# Fitting a helical minibinder to a single-stranded DNA-binding protein

The surface this binder covers is a stretch of β-strands and their adjoining loops, where exposed aromatic rings lie among charged side chains. It belongs to the single-stranded DNA-binding protein of Enterobacteriaceae, and its partner here is a 70-residue minibinder.

Target sequence: MAKGINRVTLVGYLGQEPKIFREAEIAVAKLSLATSEEWTDKLTGEEKKQTEWHHVTLFGKLADVAEKFLHTGSLIFVEGQLQTHRWKDQSDIERYTTEIVVKHGGTMQMLGQATGTQSELLASSPIDFDEDA

Starting binder: GARELRELVRAFDRNPDDRRLFARVIRLLRELLREARRRGDPAYDEYEDLVYRIMHDGFYVFYERREARQ

The two are predicted to dock like this:
């Protein structure tokens, strides 16, 4: 039947250091990314601000880049897909975590103010082939 | 190859807390991904999706749950 579109783009700041998990040279990075909106309330004239926290998951080469170059306060652009992961904690309680997963077709880019910063988009891949070096 | 992968993935799905089995599955997937890329094998996409899923599951089982035990 109909296909949907599942694509998320975000620009925001990391709120903590990336969490890195690695097995057999394959990496996963988990990021906590903040985005904020500001507006003036039409009814009261008050300035409003709302911060939304996002869980972002990177794989492979992008996870390596996150480990080496991203820190609390880093500004990044991401493009990925929403996925909700169901898991059970140690108390056997079901947990649901909605994440932005950067898989093939997605990307992450470190953002900066100066010309010549590393701002090129990086393609997502689950494994770093290292170009057979 | 592919038969061994299917057996290991089924075994992992039945016992996701088994750290050694997880490592065997991921190591085999890495080898199969490299081989499939080299050969242009269309199975590459299937192996890629399995890596995404199994590494994602492993994060929650072996990283998040371990950190919560502190």
């Amino acid at each position: 039947m109909a296909k949907g579109i599942n694509r998320v783009t975000l620009v925001g700041y990391l709120g903590q250091e990336p969490k890195i998990f690695r097995e057999a040279e394959i990496a996963v990075a988990k990021l906590s990314l903040a985005t904020s909106e500001e507006w003036t309330d039409k009814l009261t004239g008050e300035e409003k601000k709302q911060t939304e926290w996002h869980h972002v998951t990177l794989f492979g080469k992008l996870a390596d880049v996150a480990e080496k170059f991203l820190h609390t306060g880093s500004l990044i652009f991401v493009e990925g897909q929403l996925q909700t992961h169901r898991w059970k904690d140690q108390s056997d309680i079901e947990r649901y975590t909605t994440e932005i997963v950067v898989k093939h077709g997605g990307t992450m880019q470190m953002l900066g103010q100066a010309t010549g910063t590393q701002s090129e988009l990086l393609a997502s891949s689950p494994i770093d082939f290292d170009e057979d070096a | 190859g592919a038969r061994e992968l299917r057996e290991l993935v089924r075994a992992f799905d039945r016992n996701p807390d088994d750290r050694r089995l997880f490592a065997r599955v991921i190591r085999l997937l890495r080898e199969l991904l490299r081989e499939a890329r080299r050969r242009g094998d269309p199975a590459y996409d299937e192996y890629e999706d399995l890596v995404y899923r199994i590494m994602h599951d492993g994060f929650y089982v072996f990283y998040e749950r371990r950190e919560a035990r502190q």

Structures and outcomes alike are computed rather than measured, with each effect judged by comparing predicted interfaces.

The binder presents its second and third helices. Helix 2 runs along the target's E23 to I26, while helix 3 crosses the strands, meeting the target's F21, F59 and W87. Each design is made from the baseline, the best sequence so far, which is initially the starting binder.

## Design 1: R30→F, E48→Q

With R30→F and E48→Q, the design comes out behind in the prediction. On helix 2, phenylalanine still rests against the target but gives up arginine's salt bridge to target E25 and hydrogen bond to the A24 backbone. On helix 3, E48 lies against target H104 and P126, whereas glutamine only grazes the surface. Either loss could be responsible.

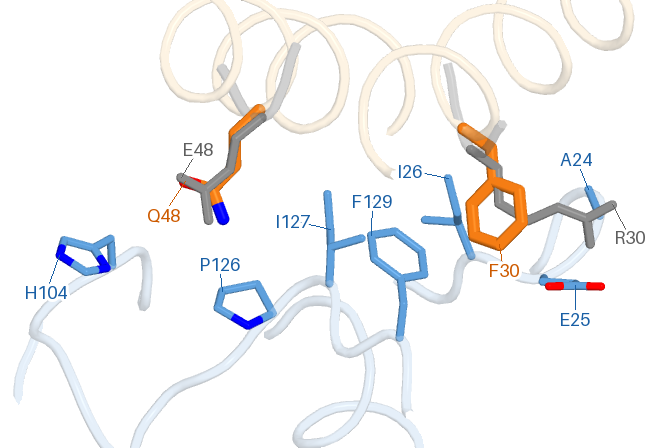
R30→F and E48→Q, with old side chains in gray, new ones in orange, and target residues including A24, E25 and H104 in blue. In every panel, a dashed line is a polar contact in that particular model; the text counts only contacts that most of the models share.

## Design 2: F62→I, R65→K

F62→I and R65→K also fall behind. Neither new helix 3 residue keeps a steady hold on the target. The binder shifts, and target F21 loses its contact with both position 62 and binder F22. Since R65 only brushes the target to begin with, uncovering F21 seems the likelier cost.

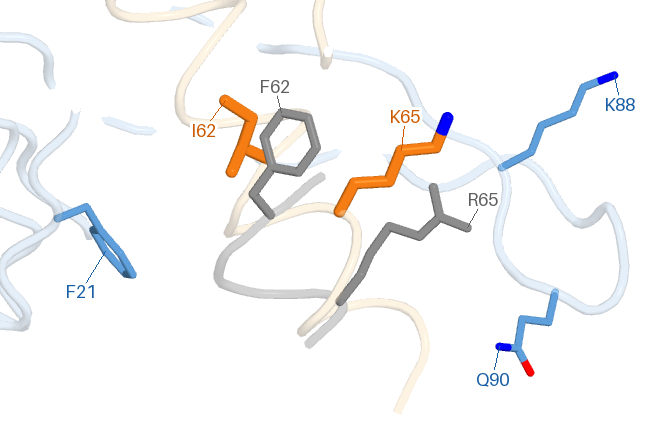
F62→I and R65→K beside target F21, K88 and Q90.

## Design 3: R37→Y, M55→Q, Y60→K, Y63→F

The prediction puts R37→Y, M55→Q, Y60→K and Y63→F far behind, with no reliable placement of the binder. In the baseline, M55 nestles among target F21, E23, I26 and V28, while Y60 leans on target H85 and W87 and hydrogen-bonds to E99. Making these packing residues polar or charged plausibly hurts, though neither mutation is isolated.

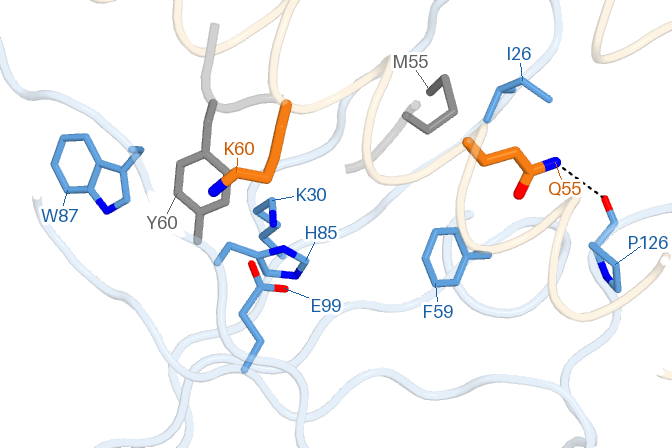
M55→Q and Y60→K with target I26, H85, W87 and E99.

## Design 4: R19→Q, F22→L, E48→D, Y52→F

Together, R19→Q, F22→L, E48→D and Y52→F trail by a wide margin. Q19 drops the salt bridge to target E23. F52 stays against target F59 and K103, but leaves P126 and has no hydroxyl for the H104 backbone. L22 keeps phenylalanine's partners and D48 hydrogen-bonds to target H104, apparently without making up the difference.

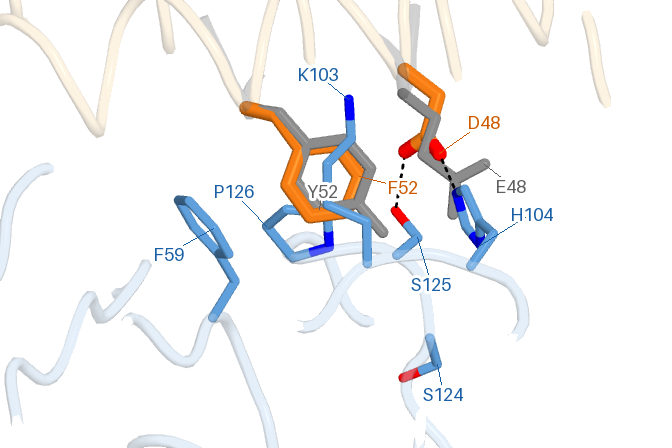
Y52→F and E48→D near target F59, K103, H104 and P126.

## Design 5: E48→Y, Y52→F, H56→Q, Y63→E

E48→Y, Y52→F, H56→Q and Y63→E come out ahead in the prediction, and all four enter the baseline. Y48 spreads over target F59, K103, H104 and F129 and takes over the H104 backbone hydrogen bond from position 52, where phenylalanine now reaches target T57 and V101. Q56 preserves the hydrogen bonds to target K30 and E99, and E63 still touches target F21.

Y52→F thus appears in both a loss and a gain. It may work here because a tyrosine one helical turn away supplies the missing hydroxyl.

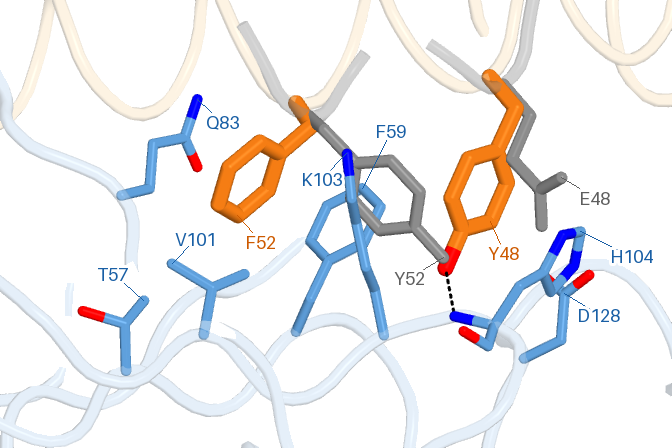
Y52→F and E48→Y with target T57, F59, V101, K103 and H104.

## Design 6: R19→H, A68→S

R19→H with A68→S finishes about level with the new baseline and is not kept. Histidine turns the salt bridge with target E23 into a hydrogen bond, and loop residue 68 loses only a glancing touch on target Q90. That salt bridge appears replaceable.

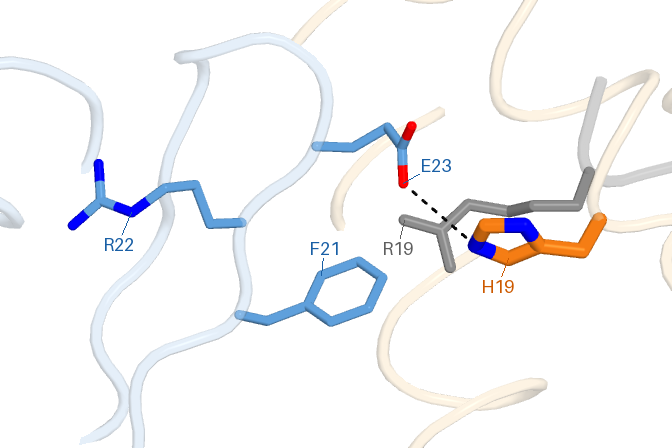
R19→H beside target F21, R22 and E23.

## Design 7: R30→K, L33→G, G58→A, Y60→I

Combining R30→K, L33→G, G58→A and Y60→I leaves the design far behind. Its docking is uncertain, so only the old contacts offer clues. Glycine removes the side chain that meets target F129 and may loosen helix 2, while isoleucine cannot reproduce Y60's hydrogen bond to target E99.

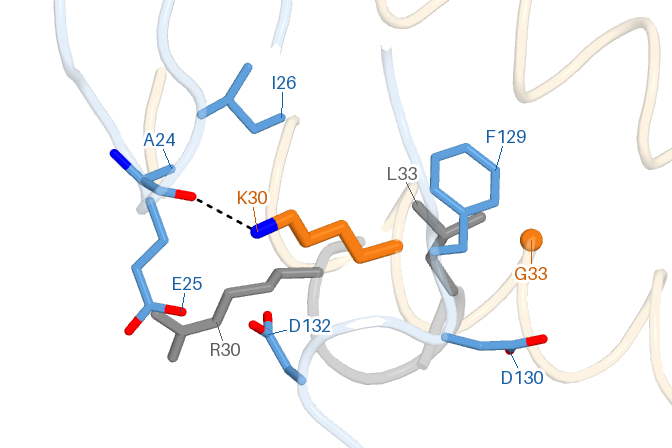
R30→K and L33→G with target A24, E25, I26 and F129.

## Design 8: V51→L, Q56→N, F59→G, A68→E

V51→L, Q56→N, F59→G and A68→E likewise land far behind, without a dependable binding mode. Glycine deletes the binder ring that covers target F21 and K30, and is a poor helix former. Asparagine may also be too short for Q56's hydrogen bonds to target K30 and E99. These effects cannot be separated.

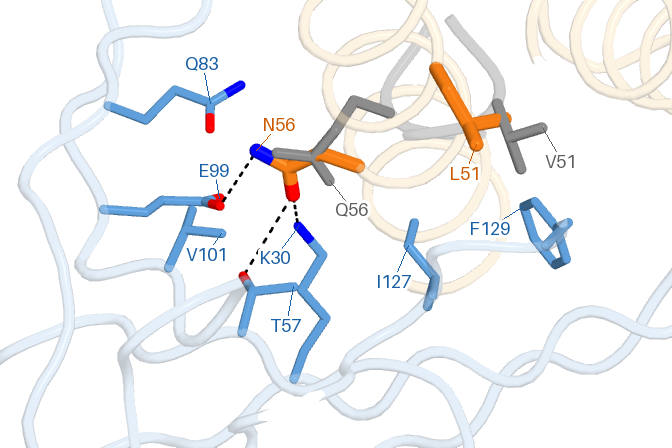
Q56→N and V51→L with target K30, T57, E99 and V101.

## Design 9: A23→V, R34→K, R37→K, Y48→F

The design carrying A23→V, R34→K, R37→K and Y48→F comes out behind. V23 still touches target E23, but the lysines fail to keep the arginines' salt bridges to target E25 and the acidic stretch of D128, D130 and E131. F48 retains most of tyrosine's packing, yet loses target F129 and the hydrogen bond to the H104 backbone.

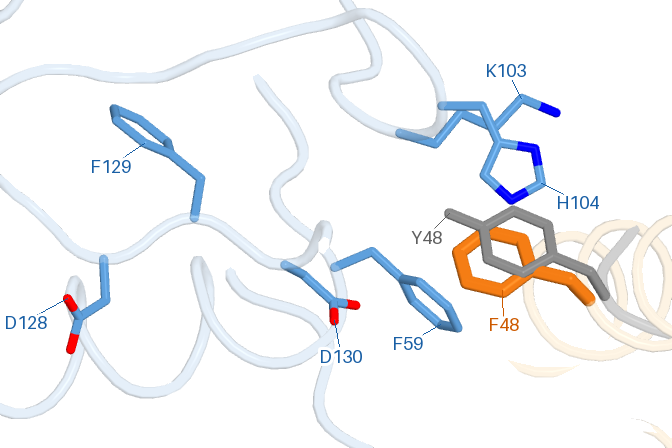
Y48→F among target F59, K103, H104 and F129.

## Design 10: R34→H, R37→K

R34→H and R37→K leave the prediction essentially unchanged, and the baseline stands. Both positions again lose their salt bridges, now merely skimming target D132 and A133. Those ion pairs therefore seem to contribute little, which points suspicion in the previous design toward Y48→F, although A23→V is not excluded.

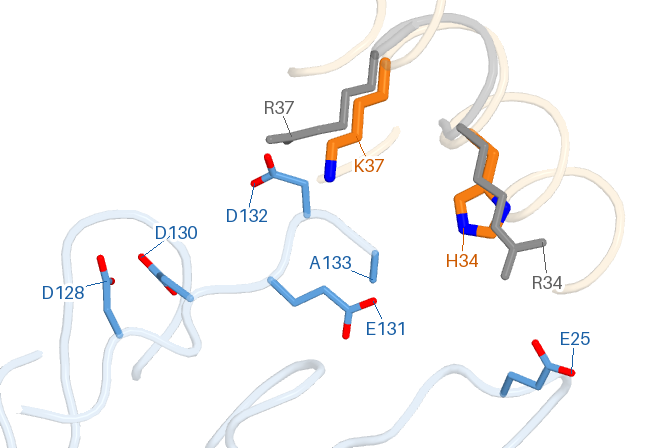
R37→K and R34→H near target E25, D128, D130 and E131.

## Design 11: F59→W, E64→L

F59→W plus E64→L is roughly a tie, so neither is adopted. Tryptophan covers target F21 and K30 as phenylalanine does and extends to K19. Leucine stays on target W87 but forfeits the salt bridge to K19. There seems to be room for a larger ring, though a gain and a loss could be cancelling.

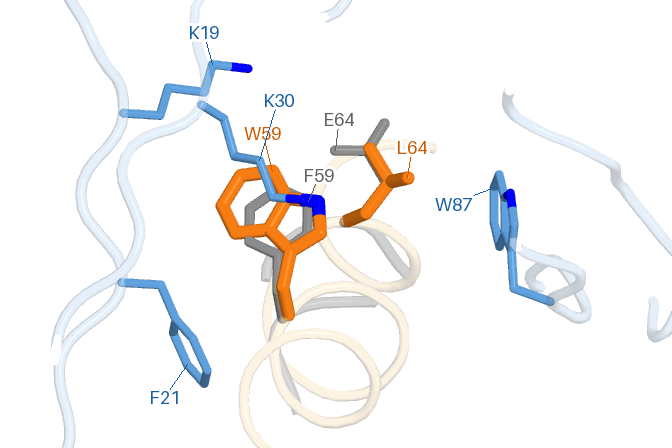
F59→W and E64→L with target K19, F21, K30 and W87.

## Design 12: F52→I, E63→A

F52→I and E63→A put the design behind the baseline. Alanine maintains the contact with target F21, but isoleucine lets go of target T57 and V101 while picking up F129, and helix 2's contacts rearrange. A branched side chain probably spans this part of the sheet less well than a flat ring.

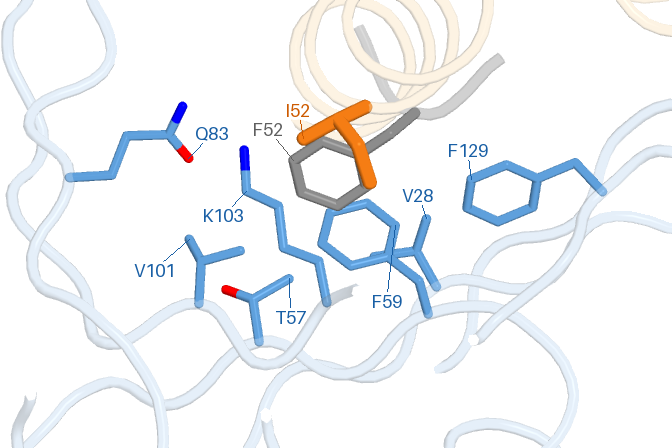
F52→I with target T57, F59, V101, K103 and F129.

## Design 13: L33→V, A68→E

The prediction hardly moves with L33→V and A68→E, and neither is carried forward. Valine still reaches target F129. E68 makes a backbone hydrogen bond to target Q90 but brings its negative charge near D89, so attraction and repulsion may offset each other.

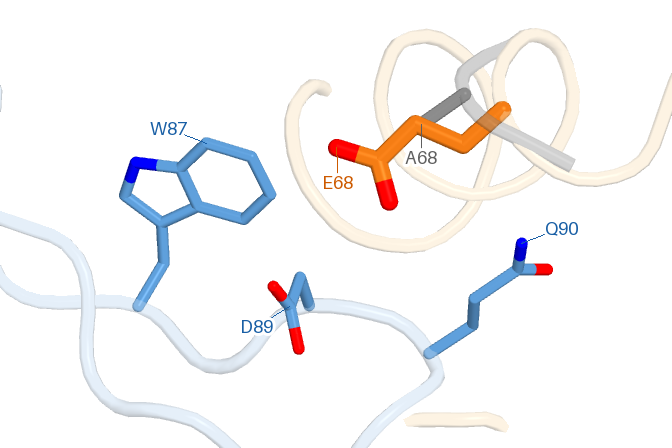
A68→E beside target W87, D89 and Q90.

## Design 14: Y48→F, Q56→H

Y48→F paired with Q56→H comes out far behind. Histidine keeps the hydrogen bonds to target K30 and E99 and adds contact with H85, whereas F48 again loses target F129 and the H104 backbone bond. The missing hydroxyl is the natural suspect, but the contacts do not explain why the drop exceeds that of design 9.

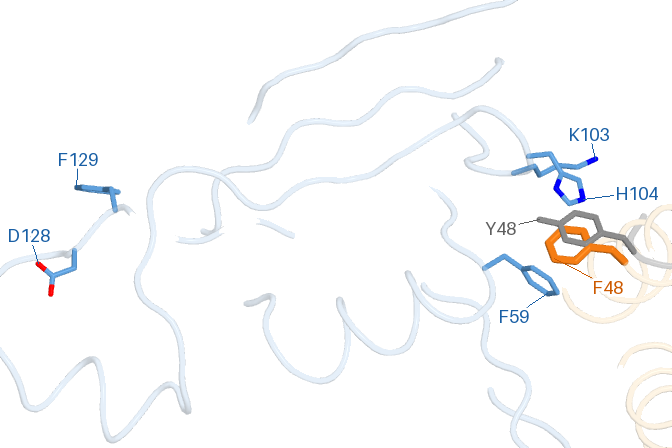
Y48→F with target F59, K103, H104 and F129.

## Design 15: R37→E, Y48→E

With R37→E and Y48→E, the design falls behind. E37 disengages from the target's acidic stretch, as expected of like charges, and E48 only skims target F59 and H104. Because design 10 tolerates losing R37's salt bridges, removing the tyrosine probably matters more, though repulsion may add to it.

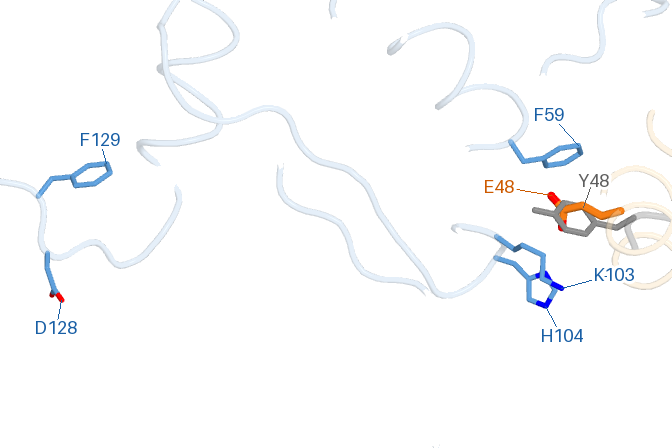
Y48→E near target F59, K103 and H104.

## Design 16: L33→K, Y44→N

L33→K and Y44→N send the design far behind, and the model finds no convincing complex. In the baseline, L33 rests on target F129 and Y44 scarcely reaches target D128. Such modest contacts hardly account for the loss; the mutations may instead disturb packing between the binder's own helices.

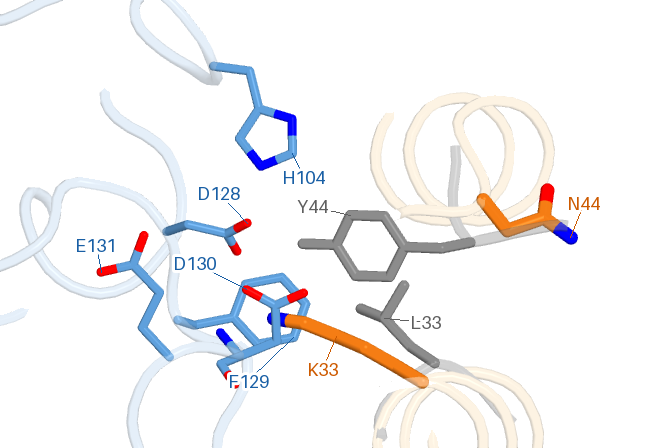
Y44→N and L33→K laid onto the baseline's pose, with target H104, D128 and F129.

## Design 17: F22→Y, F59→K

F22→Y with F59→K also ends up far behind, its position on the target unresolved. Both original phenylalanines press against target F21. Adding a hydroxyl to one and a charge in place of the other likely spoils that nonpolar cluster, and the new lysine would sit near the target's positive K19 and K30.

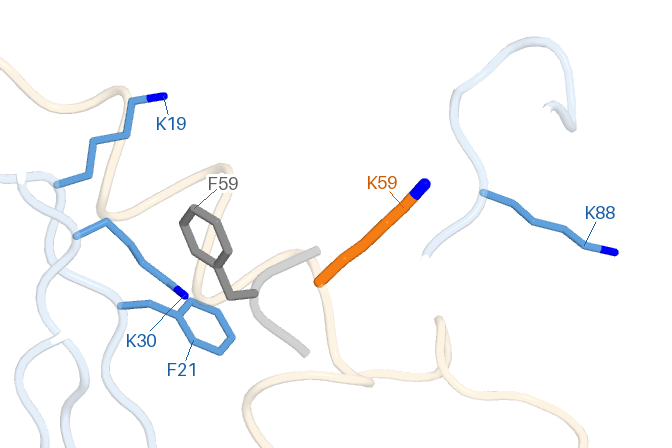
F59→K laid onto the baseline's pose, with target K19, F21 and K30.

## Design 18: I26→M, V51→A

I26→M and V51→A move ahead in the prediction, and both join the baseline. Methionine touches the same target residues as isoleucine, E23 and I26. Alanine withdraws from target I26 and only grazes target F59, while the binder's own F59 gains contact with target K19. These contacts offer no clear explanation; perhaps a flexible side chain and a smaller one let the helices settle better.

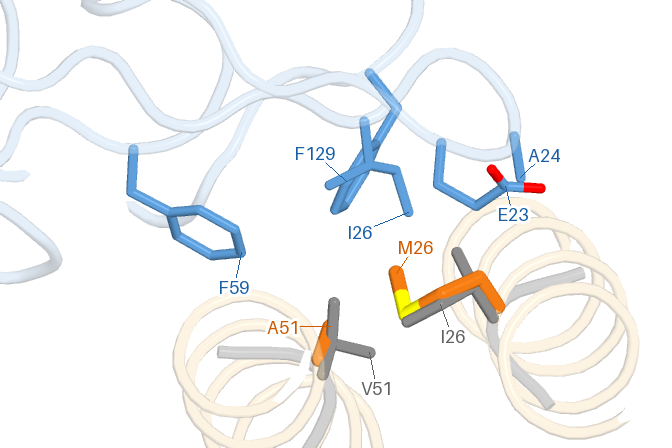
I26→M and V51→A with target E23, I26 and F59.

## Design 19: Y48→M, M55→W, F59→T, E64→Y

Against that baseline, Y48→M, M55→W, F59→T and E64→Y come out far behind, with no trustworthy pose. The binder loses the rings that cover target H104 and F21, and tryptophan may be too bulky for M55's seat among target F21, R22, E23, I26 and A27. No single mutation can be blamed.

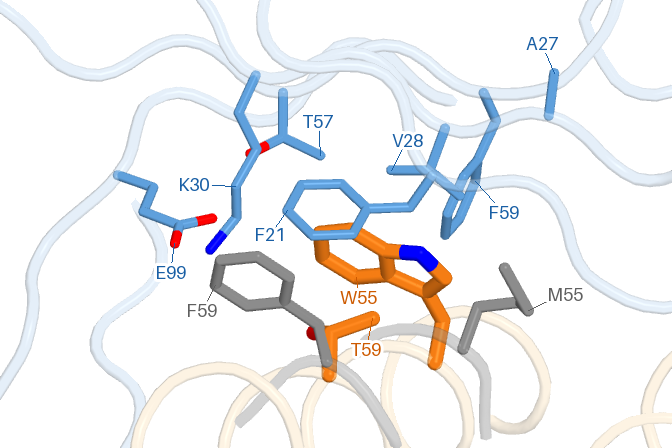
M55→W and F59→T with target F21, A27, V28 and K30.

## What this target wants from a binder

The best overall is design 18, which carries I26→M, E48→Y, V51→A, Y52→F, H56→Q and Y63→E. It comes out far ahead of the starting binder, with a confidently predicted interface.

Final sequence: GARELRELVRAFDRNPDDRRLFARVMRLLRELLREARRRGDPAYDEYYDLAFRIMQDGFYVFEERREARQ

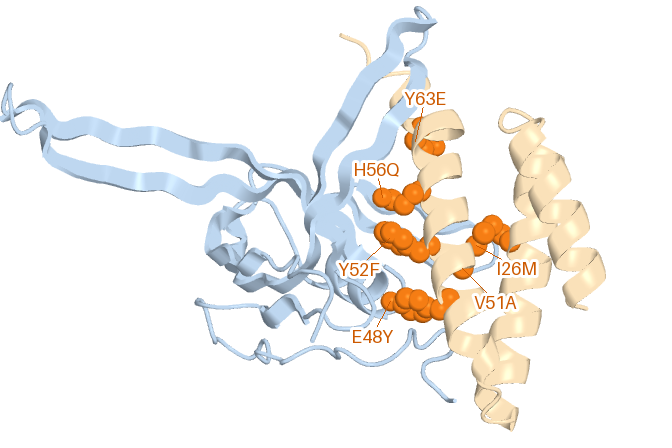
The final complex, with the target in pale blue, the binder in pale orange, and side chains that differ from the start as orange spheres.

The predictions favor a helix 3 that covers the target's exposed rings. Around target F59, they prefer tyrosine at binder position 48, with its hydroxyl on the H104 backbone, alongside phenylalanine at 52. Around target F21, they favor a nonpolar cluster of binder F22, M55, F59 and F62, with tryptophan apparently tolerated at 59. Binder Y60 covers target H85 and W87 and joins Q56 in hydrogen-bonding to target E99. Methionine at 26 and alanine at 51 are favored as a pair.

The edges look more forgiving. The salt bridges from binder positions 19, 34, 37 and 64 can be given up with little predicted change, and position 33 accepts valine as well as leucine. Binder R30 may be worth keeping, since both designs that replace it fall behind.

The predictions disfavor removing the hydroxyl at 48, trading interface rings for small or charged side chains, and putting glycine or lysine at 33 or 59. Because every design changes several residues at once, these preferences remain inferences from combinations.